Editing a nanobody against a Chloroflexota helix-turn-helix regulator

The starting design is a nanobody (VHH) that sits with all three CDR loops on a largely helical patch of a helix-turn-helix transcriptional regulator from Chloroflexota. All structures and binding outcomes here are computational estimates, and none has been measured. Numbering runs sequentially along each chain and follows no antibody scheme.

Target sequence: MILKNRLAELMAEYGRKTGNRLTQDDLSQETKVAQSTISAYVTNKVRRYDARIVETFLEFFGCNVTEFFVLDEGIAEDRQDEENGHRPQRVSQGQNA

Starting nanobody: QVQLQESGGGLVQAGGSLRLSCAASGRTSSNFAIGWFRQAPGKEREFVTAIYGSLGWTNYADSVKGRFTISRDNAKNTAYLQMNSLKPEDTAVYYCAGARGLSGDDPDDYEYWGQGTQVTVSS

Structure prediction before any mutation:
Amino acid sequence: MILKNRLAELMAEYGRKTGNRLTQDDLSQETKVAQSTISAYVTNKVRRYDARIVETFLEFFGCNVTEFFVLDEGIAEDRQDEENGHRPQRVSQGQNA
Amino acid sequence: QVQLQESGGGLVQAGGSLRLSCAASGRTSSNFAIGWFRQAPGKEREFVTAIYGSLGWTNYADSVKGRFTISRDNAKNTAYLQMNSLKPEDTAVYYCAGARGLSGDDPDDYEYWGQGTQVTVSS
């Protein structure tokens, strides 16, 4: 399982509900979180989460931790961790594992 | 835990103006959304406008664009609805609504509601 965040999805929902596209720069201005950090969240390249930054996003979107984070049961990706977790072997004989 | 109180409704002639206020008390966040909805007799409650976040982004129903303006005074925790060029079809009870979460033009997105203020536009 891989921990991922839903910042991109939350930004899109904010835009849909308000009728105004929320850019990474807009979010940076609103939250005082650097745009490069927001980009890393949006692309799920963050390997270590800063609690203050996470709390800032929870407050901005008015969401719970469970709405912000998701456990992805898919293949372990090449993240910028020290070591990727070993993926389960791709099972060509088992379509639904 | 948040209470909303509307004021400023009344009777006005067509073409006139009114300004509604929505004072929020209790604990709000910097991204607390304030919306205005209205309901005329025999009609469903409809979205009028909302203001979101400290960016001051706004959304307006097509029927009020160019005539109504929403604004917010964060120091007073109060939102304002300036209604210009009023028409008889603007006659309704106007409700202030508030939300901490993601909200749009759907009344079900809003957690807190005022009691409403009557706006009557005579021809």

In CDR1, N31 rests on target F60 and hydrogen bonds to its backbone. In CDR2, Y52 lies against target T18, S54 and L55 hold target E30, W57 covers target Y14, N20, R21, L22 and D26, and T58 makes a backbone hydrogen bond to target N20. In CDR3, L102 nestles among target E13, Y14, K17 and F61, while D109 forms a salt bridge with that same lysine. Every edit is to the nanobody, and each mutant is compared with the parent sequence, meaning the best design up to that point.

The first mutant is G104L, at a CDR3 glycine that only grazes target K17. Binding is predicted to deteriorate versus the parent sequence. No reliable pose emerges, so there are no new contacts to inspect. The loop may need the backbone freedom of glycine, or may lack room for a leucine.

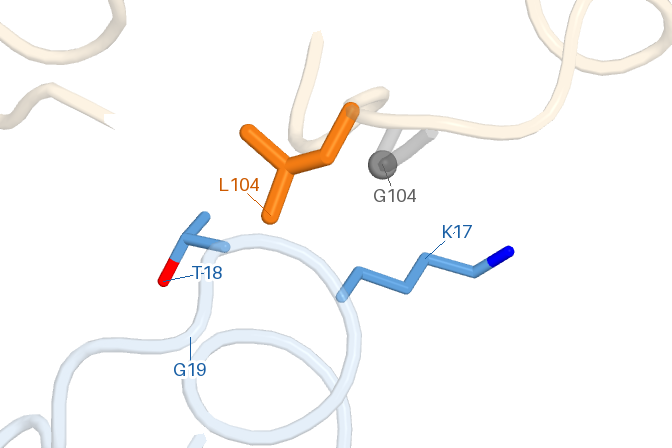
G104L overlaid on the parent's pose near target K17, T18 and G19, with the old side chain in gray, the new one in orange and target residues in blue. Each close-up shows one of several predicted models, with close polar atoms joined by dashes; the text follows the consensus of the predictions, so the two can differ.

L102W changes the leucine lying among target E13, Y14, K17 and F61. In this model, it appears to leave the nanobody worse at binding the target. Its placement becomes uncertain. Both residues are hydrophobic, so the likely problem is fitting a broad, rigid indole into a space that suits a smaller aliphatic group.

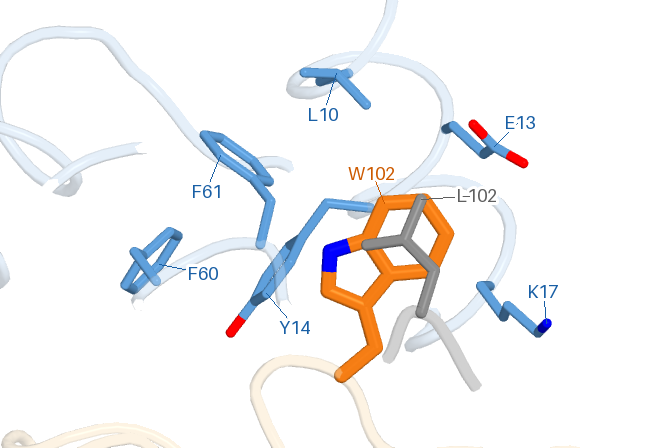
L102W with target L10, E13, Y14, K17, F60 and F61.

L55Y/W57T/T58Q/D109W alters three CDR2 residues, which contact target E30, the patch around Y14 and the N20 loop, along with the aspartate paired with target K17. This variant is predicted to bind less strongly, and it has no dependable pose. Threonine offers much less surface than tryptophan, and W109 cannot form a salt bridge. Either could matter, but the four edits cannot be judged separately.

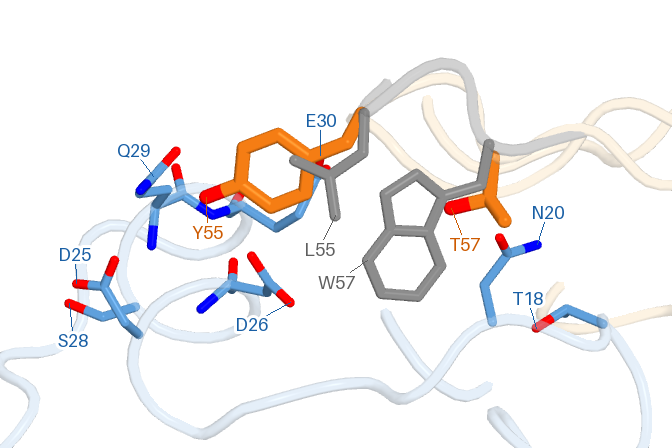
W57T and L55Y overlaid on the parent's pose, near target N20, D26, Q29 and E30.

Y52W swaps the CDR2 ring that lies against target T18. In silico, it should raise affinity for the target considerably. W52 still rests on T18, and two contacts appear elsewhere: nanobody W57 reaches target E30, and nanobody N59 hydrogen bonds to the backbone of T18. The larger ring probably covers the threonine better and settles the rest of CDR2 against the target. Y52W joins the parent sequence.

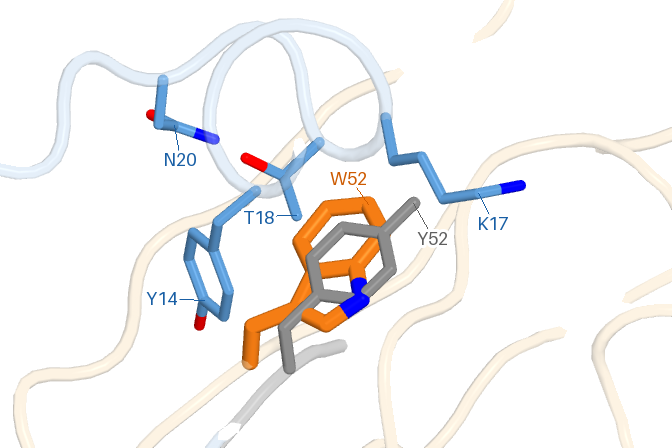
Y52W with target Y14, K17, T18 and N20.

N59I/S103L replaces the asparagine making that new hydrogen bond and a CDR3 serine that brushes target K17 and T18. Predicted binding deteriorates sharply, with no trustworthy pose. An isoleucine side chain cannot hydrogen bond to the target backbone, which is one plausible cost. Crowding by L103 is another.

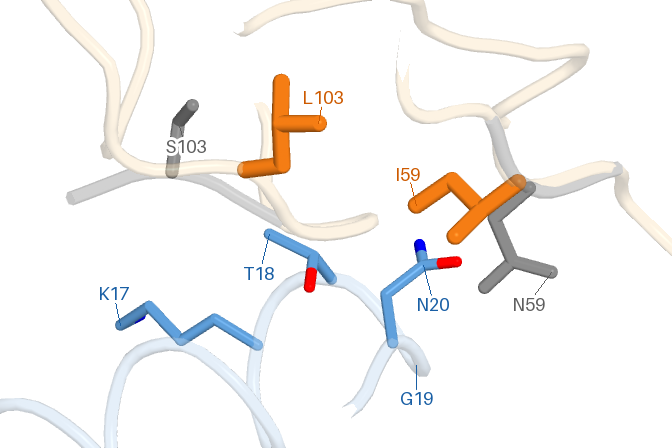
N59I and S103L overlaid on the parent's pose, beside target K17, T18, G19 and N20.

In L55N/G104P, the leucine being replaced lies against target E30 and bonds to it through its backbone, while the glycine is the one skimming target K17. In this model, the pair appears to leave the nanobody much worse at binding. The complex is no longer well defined. Asparagine gives up nonpolar surface and proline restricts the backbone, so both are suspects, and this is another setback involving the loss of G104.

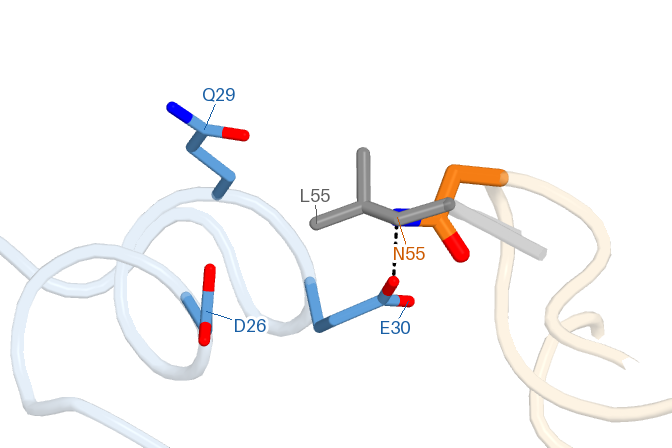
L55N with target D26, Q29 and E30.

S54I changes a serine that hydrogen bonds to target E30 through both its backbone and its side chain. The variant probably binds far less strongly, going by the prediction, and cannot be placed with confidence. Isoleucine has no hydroxyl to offer the glutamate. That may be costly in this particular parent, though it does not establish that the hydroxyl is always needed.

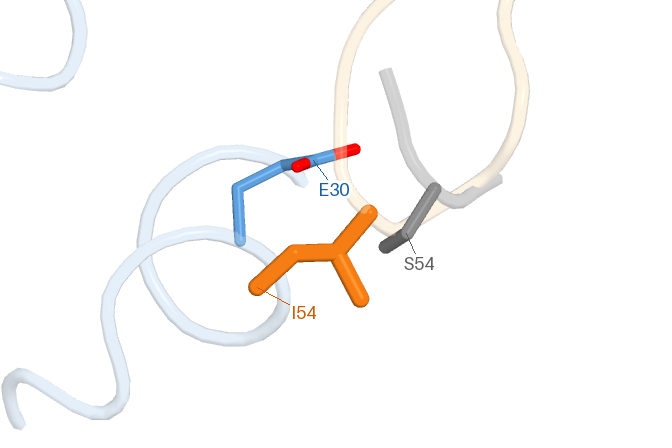
S54I beside target E30.

S30G/N31E edits CDR1, where nanobody S30 is in marginal contact with target E30 and N31 both packs against target F60 and bonds to its backbone. In silico, affinity should fall steeply. There is no credible pose to read. Glutamate lacks the amide hydrogen bond donor of asparagine and brings negative charge near target E30 and E59, although the added flexibility of G30 could also contribute.

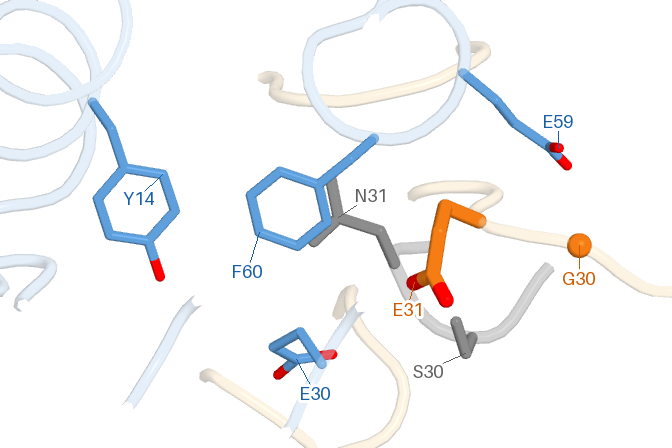
N31E and S30G with target Y14, E30, E59 and F60.

S30R/L55I/L102Q/S103K touches all three loops. The two serines are peripheral, L55 sits on target E30, and L102 occupies its site by target Y14 and F61, in this parent also making a backbone-to-backbone hydrogen bond with F61. Binding is expected to deteriorate greatly, and the pose is unresolved. A polar glutamine between aromatic residues looks unfavorable, as does a lysine beside target K17, but neither is tested alone.

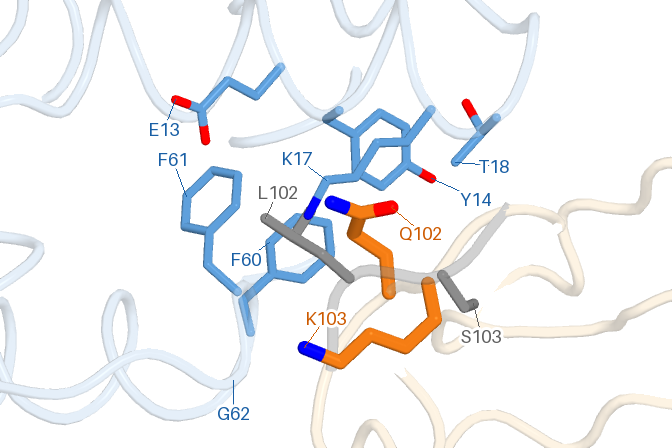
L102Q and S103K with target E13, Y14, K17, T18 and F61.

S30I/R100F/G101E/S103D changes only light contacts: S30 with target E30, R100 with target E59 and F60, G101 with target F61 and G62, and S103 with target K17 and T18. In this model, the nanobody appears far worse at binding. It finds no convincing pose. Such slight contacts do not explain the loss, so an effect on the shape or charge of CDR3 is only a guess.

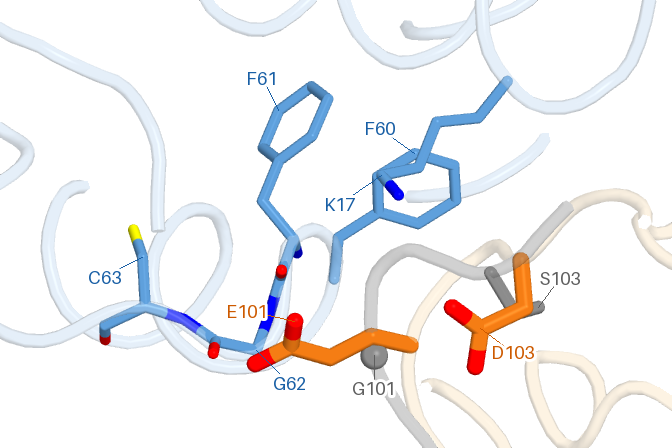
S103D and G101E overlaid on the parent's pose, near target K17, F60, F61 and G62.

W52M returns to the tryptophan resting on target T18. This variant is predicted to bind much less strongly, and its position on the target is uncertain. Methionine is hydrophobic but narrow and flexible. Taken with the tyrosine result, this suggests that the site favors a broad, rigid ring, and that hydrophobicity alone is not enough.

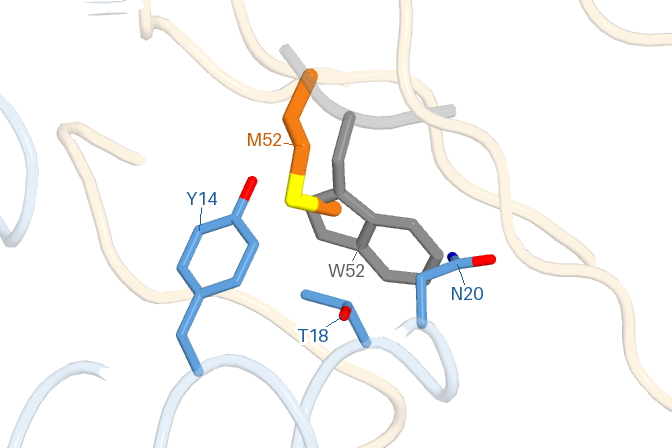
W52M with target Y14, T18 and N20.

N31I/G101D replaces the asparagine bonded to the backbone of target F60 and the glycine skirting target F61 and G62. In silico, it should lower affinity substantially. No firm pose results. As with N31E, the amide is gone, and as with G101E, an acid arrives in CDR3, so either recurring feature could be responsible.

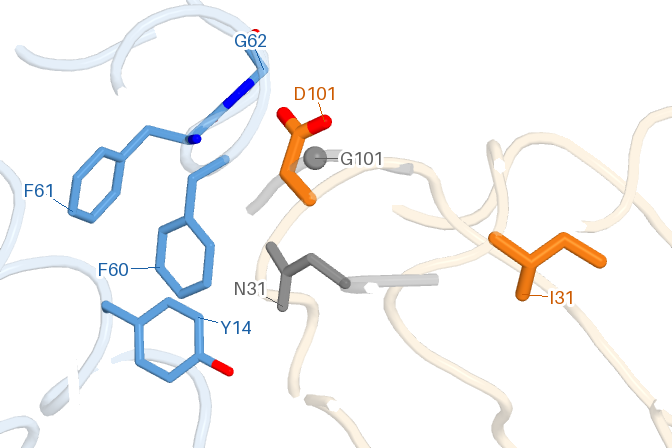
N31I and G101D overlaid on the parent's pose, near target Y14, F60, F61 and G62.

L102I/S103A makes two conservative changes, at the leucine next to target Y14 and F61 and the serine at the edge of target K17 and T18. Modelled binding deteriorates markedly, again without a reliable pose. The contacts offer no clear reason. Every mutant that replaces S103 has fared badly, which hints that the serine supports the loop, but it is never changed alone.

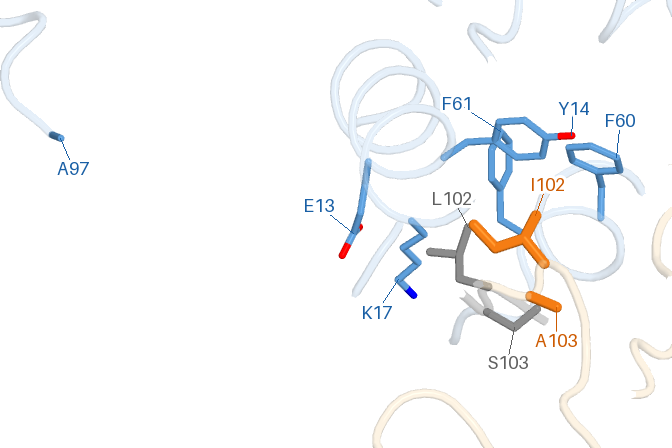
L102I and S103A with target E13, Y14, K17, F60 and F61.

W57F/R100S changes the tryptophan now spread over target Y14, N20, L22, D26 and E30, and the arginine lightly touching target E59 and F60. In this model, it appears to leave the nanobody much better at binding the target. F57 keeps all of those contacts except E30, and nanobody L55 gains packing against target D26. S100 stays peripheral, now also brushing target G62. The smaller ring may let CDR2 seat more snugly, or losing the arginine may ease CDR3, so the credit belongs to the pair. Both edits enter the parent sequence.

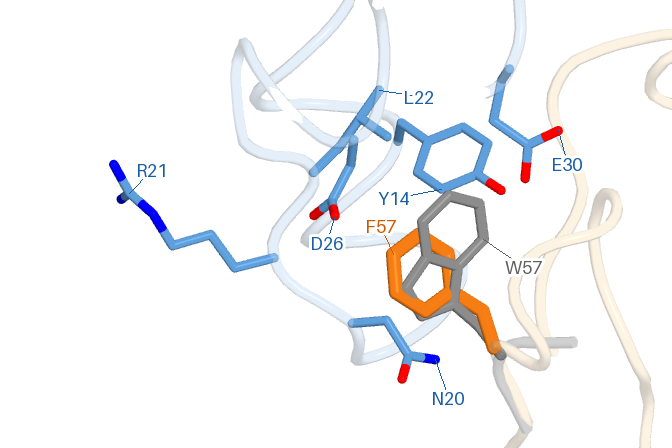
W57F with target Y14, N20, R21, L22, D26 and E30.

S54I/T58V/G101R/L102I edits the serine bonded to target E30, the threonine whose backbone bonds to target N20, the glycine near target F61 and G62, and the leucine beside target Y14 and F61. The variant is predicted to bind more strongly. I54 loses the side-chain hydrogen bond but keeps the backbone one, V58 keeps its backbone bond, R101 remains a light contact, and I102 preserves both the packing and the backbone bond to F61.

No new contact explains the gain, although a positive charge at 101 might suit the nearby acidic target residues. S54I and L102I both appeared in earlier setbacks, S54I on its own, so what a position tolerates evidently can depend on the surrounding sequence. All four edits are carried forward.

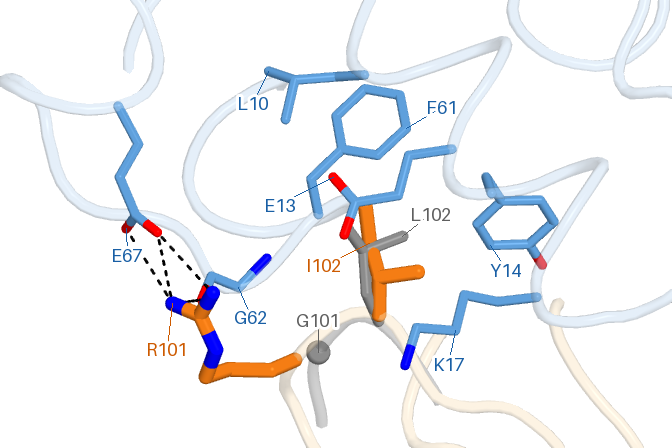
L102I and G101R with target E13, Y14, K17, F61, G62 and E67.

N31G/W52H/I54A/L55K replaces the asparagine on target F60, the tryptophan on target T18, the isoleucine bonded to target E30, and the leucine now lying across target D26, Q29 and E30. In silico, it should lower affinity for the target. G31 loses the hydrogen bond and only grazes target E59 and F60. H52 still meets T18, but nanobody N59 no longer bonds to that residue's backbone. Positions 54 and 55 keep their backbone bonds to E30, while K55 gains a salt bridge with target D26 and stops packing against Q29 and E30. The new charge pair apparently does not make up for the combined losses, and the parent sequence stays.

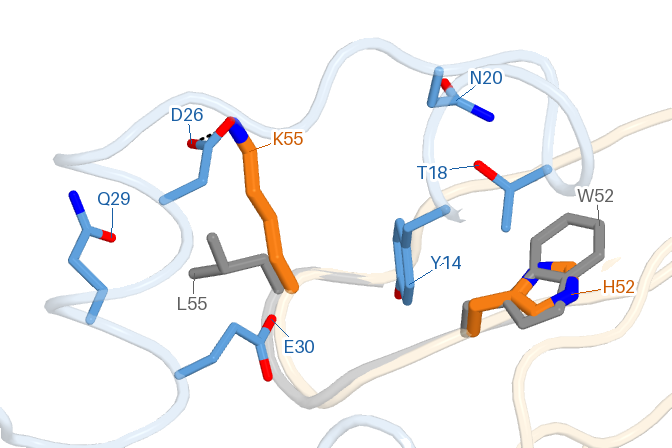
L55K and W52H with target Y14, T18, N20, D26, Q29 and E30.

The best design overall is therefore Y52W/S54I/W57F/T58V/R100S/G101R/L102I. It has a confidently modelled interface and is predicted to bind far better than the starting nanobody.

Final nanobody: QVQLQESGGGLVQAGGSLRLSCAASGRTSSNFAIGWFRQAPGKEREFVTAIWGILGFVNYADSVKGRFTISRDNAKNTAYLQMNSLKPEDTAVYYCAGASRISGDDPDDYEYWGQGTQVTVSS

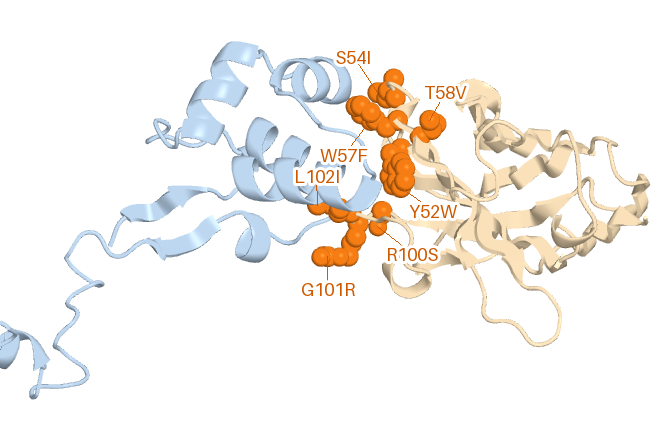
The whole final complex, with the target in pale blue, the nanobody in pale orange and side chains that differ from the start as orange spheres.

For this target, the predictions favor a large aromatic at nanobody position 52 against target T18, with tryptophan the best tried and the only gain traced to a single edit. They also favor an aromatic at 57 over target Y14, N20, L22 and D26, where phenylalanine suffices, and leucine at 55 across target D26, Q29 and E30. Position 102 suits leucine or isoleucine between target Y14 and F61. Around this packing, the best design keeps N31 and N59 bonded to the backbones of target F60 and T18, and D109 paired with target K17. Positions 54 and 58 hydrogen bond through their backbones and can carry branched hydrophobic side chains in a suitable context.

The predictions argue against methionine at 52, tryptophan at 102 and leucine in place of G104. On weaker evidence from combined edits, they also discourage replacing N31 or S103, putting an acid at 101, and trading the packing at 55, 57 or 102 for a polar side chain.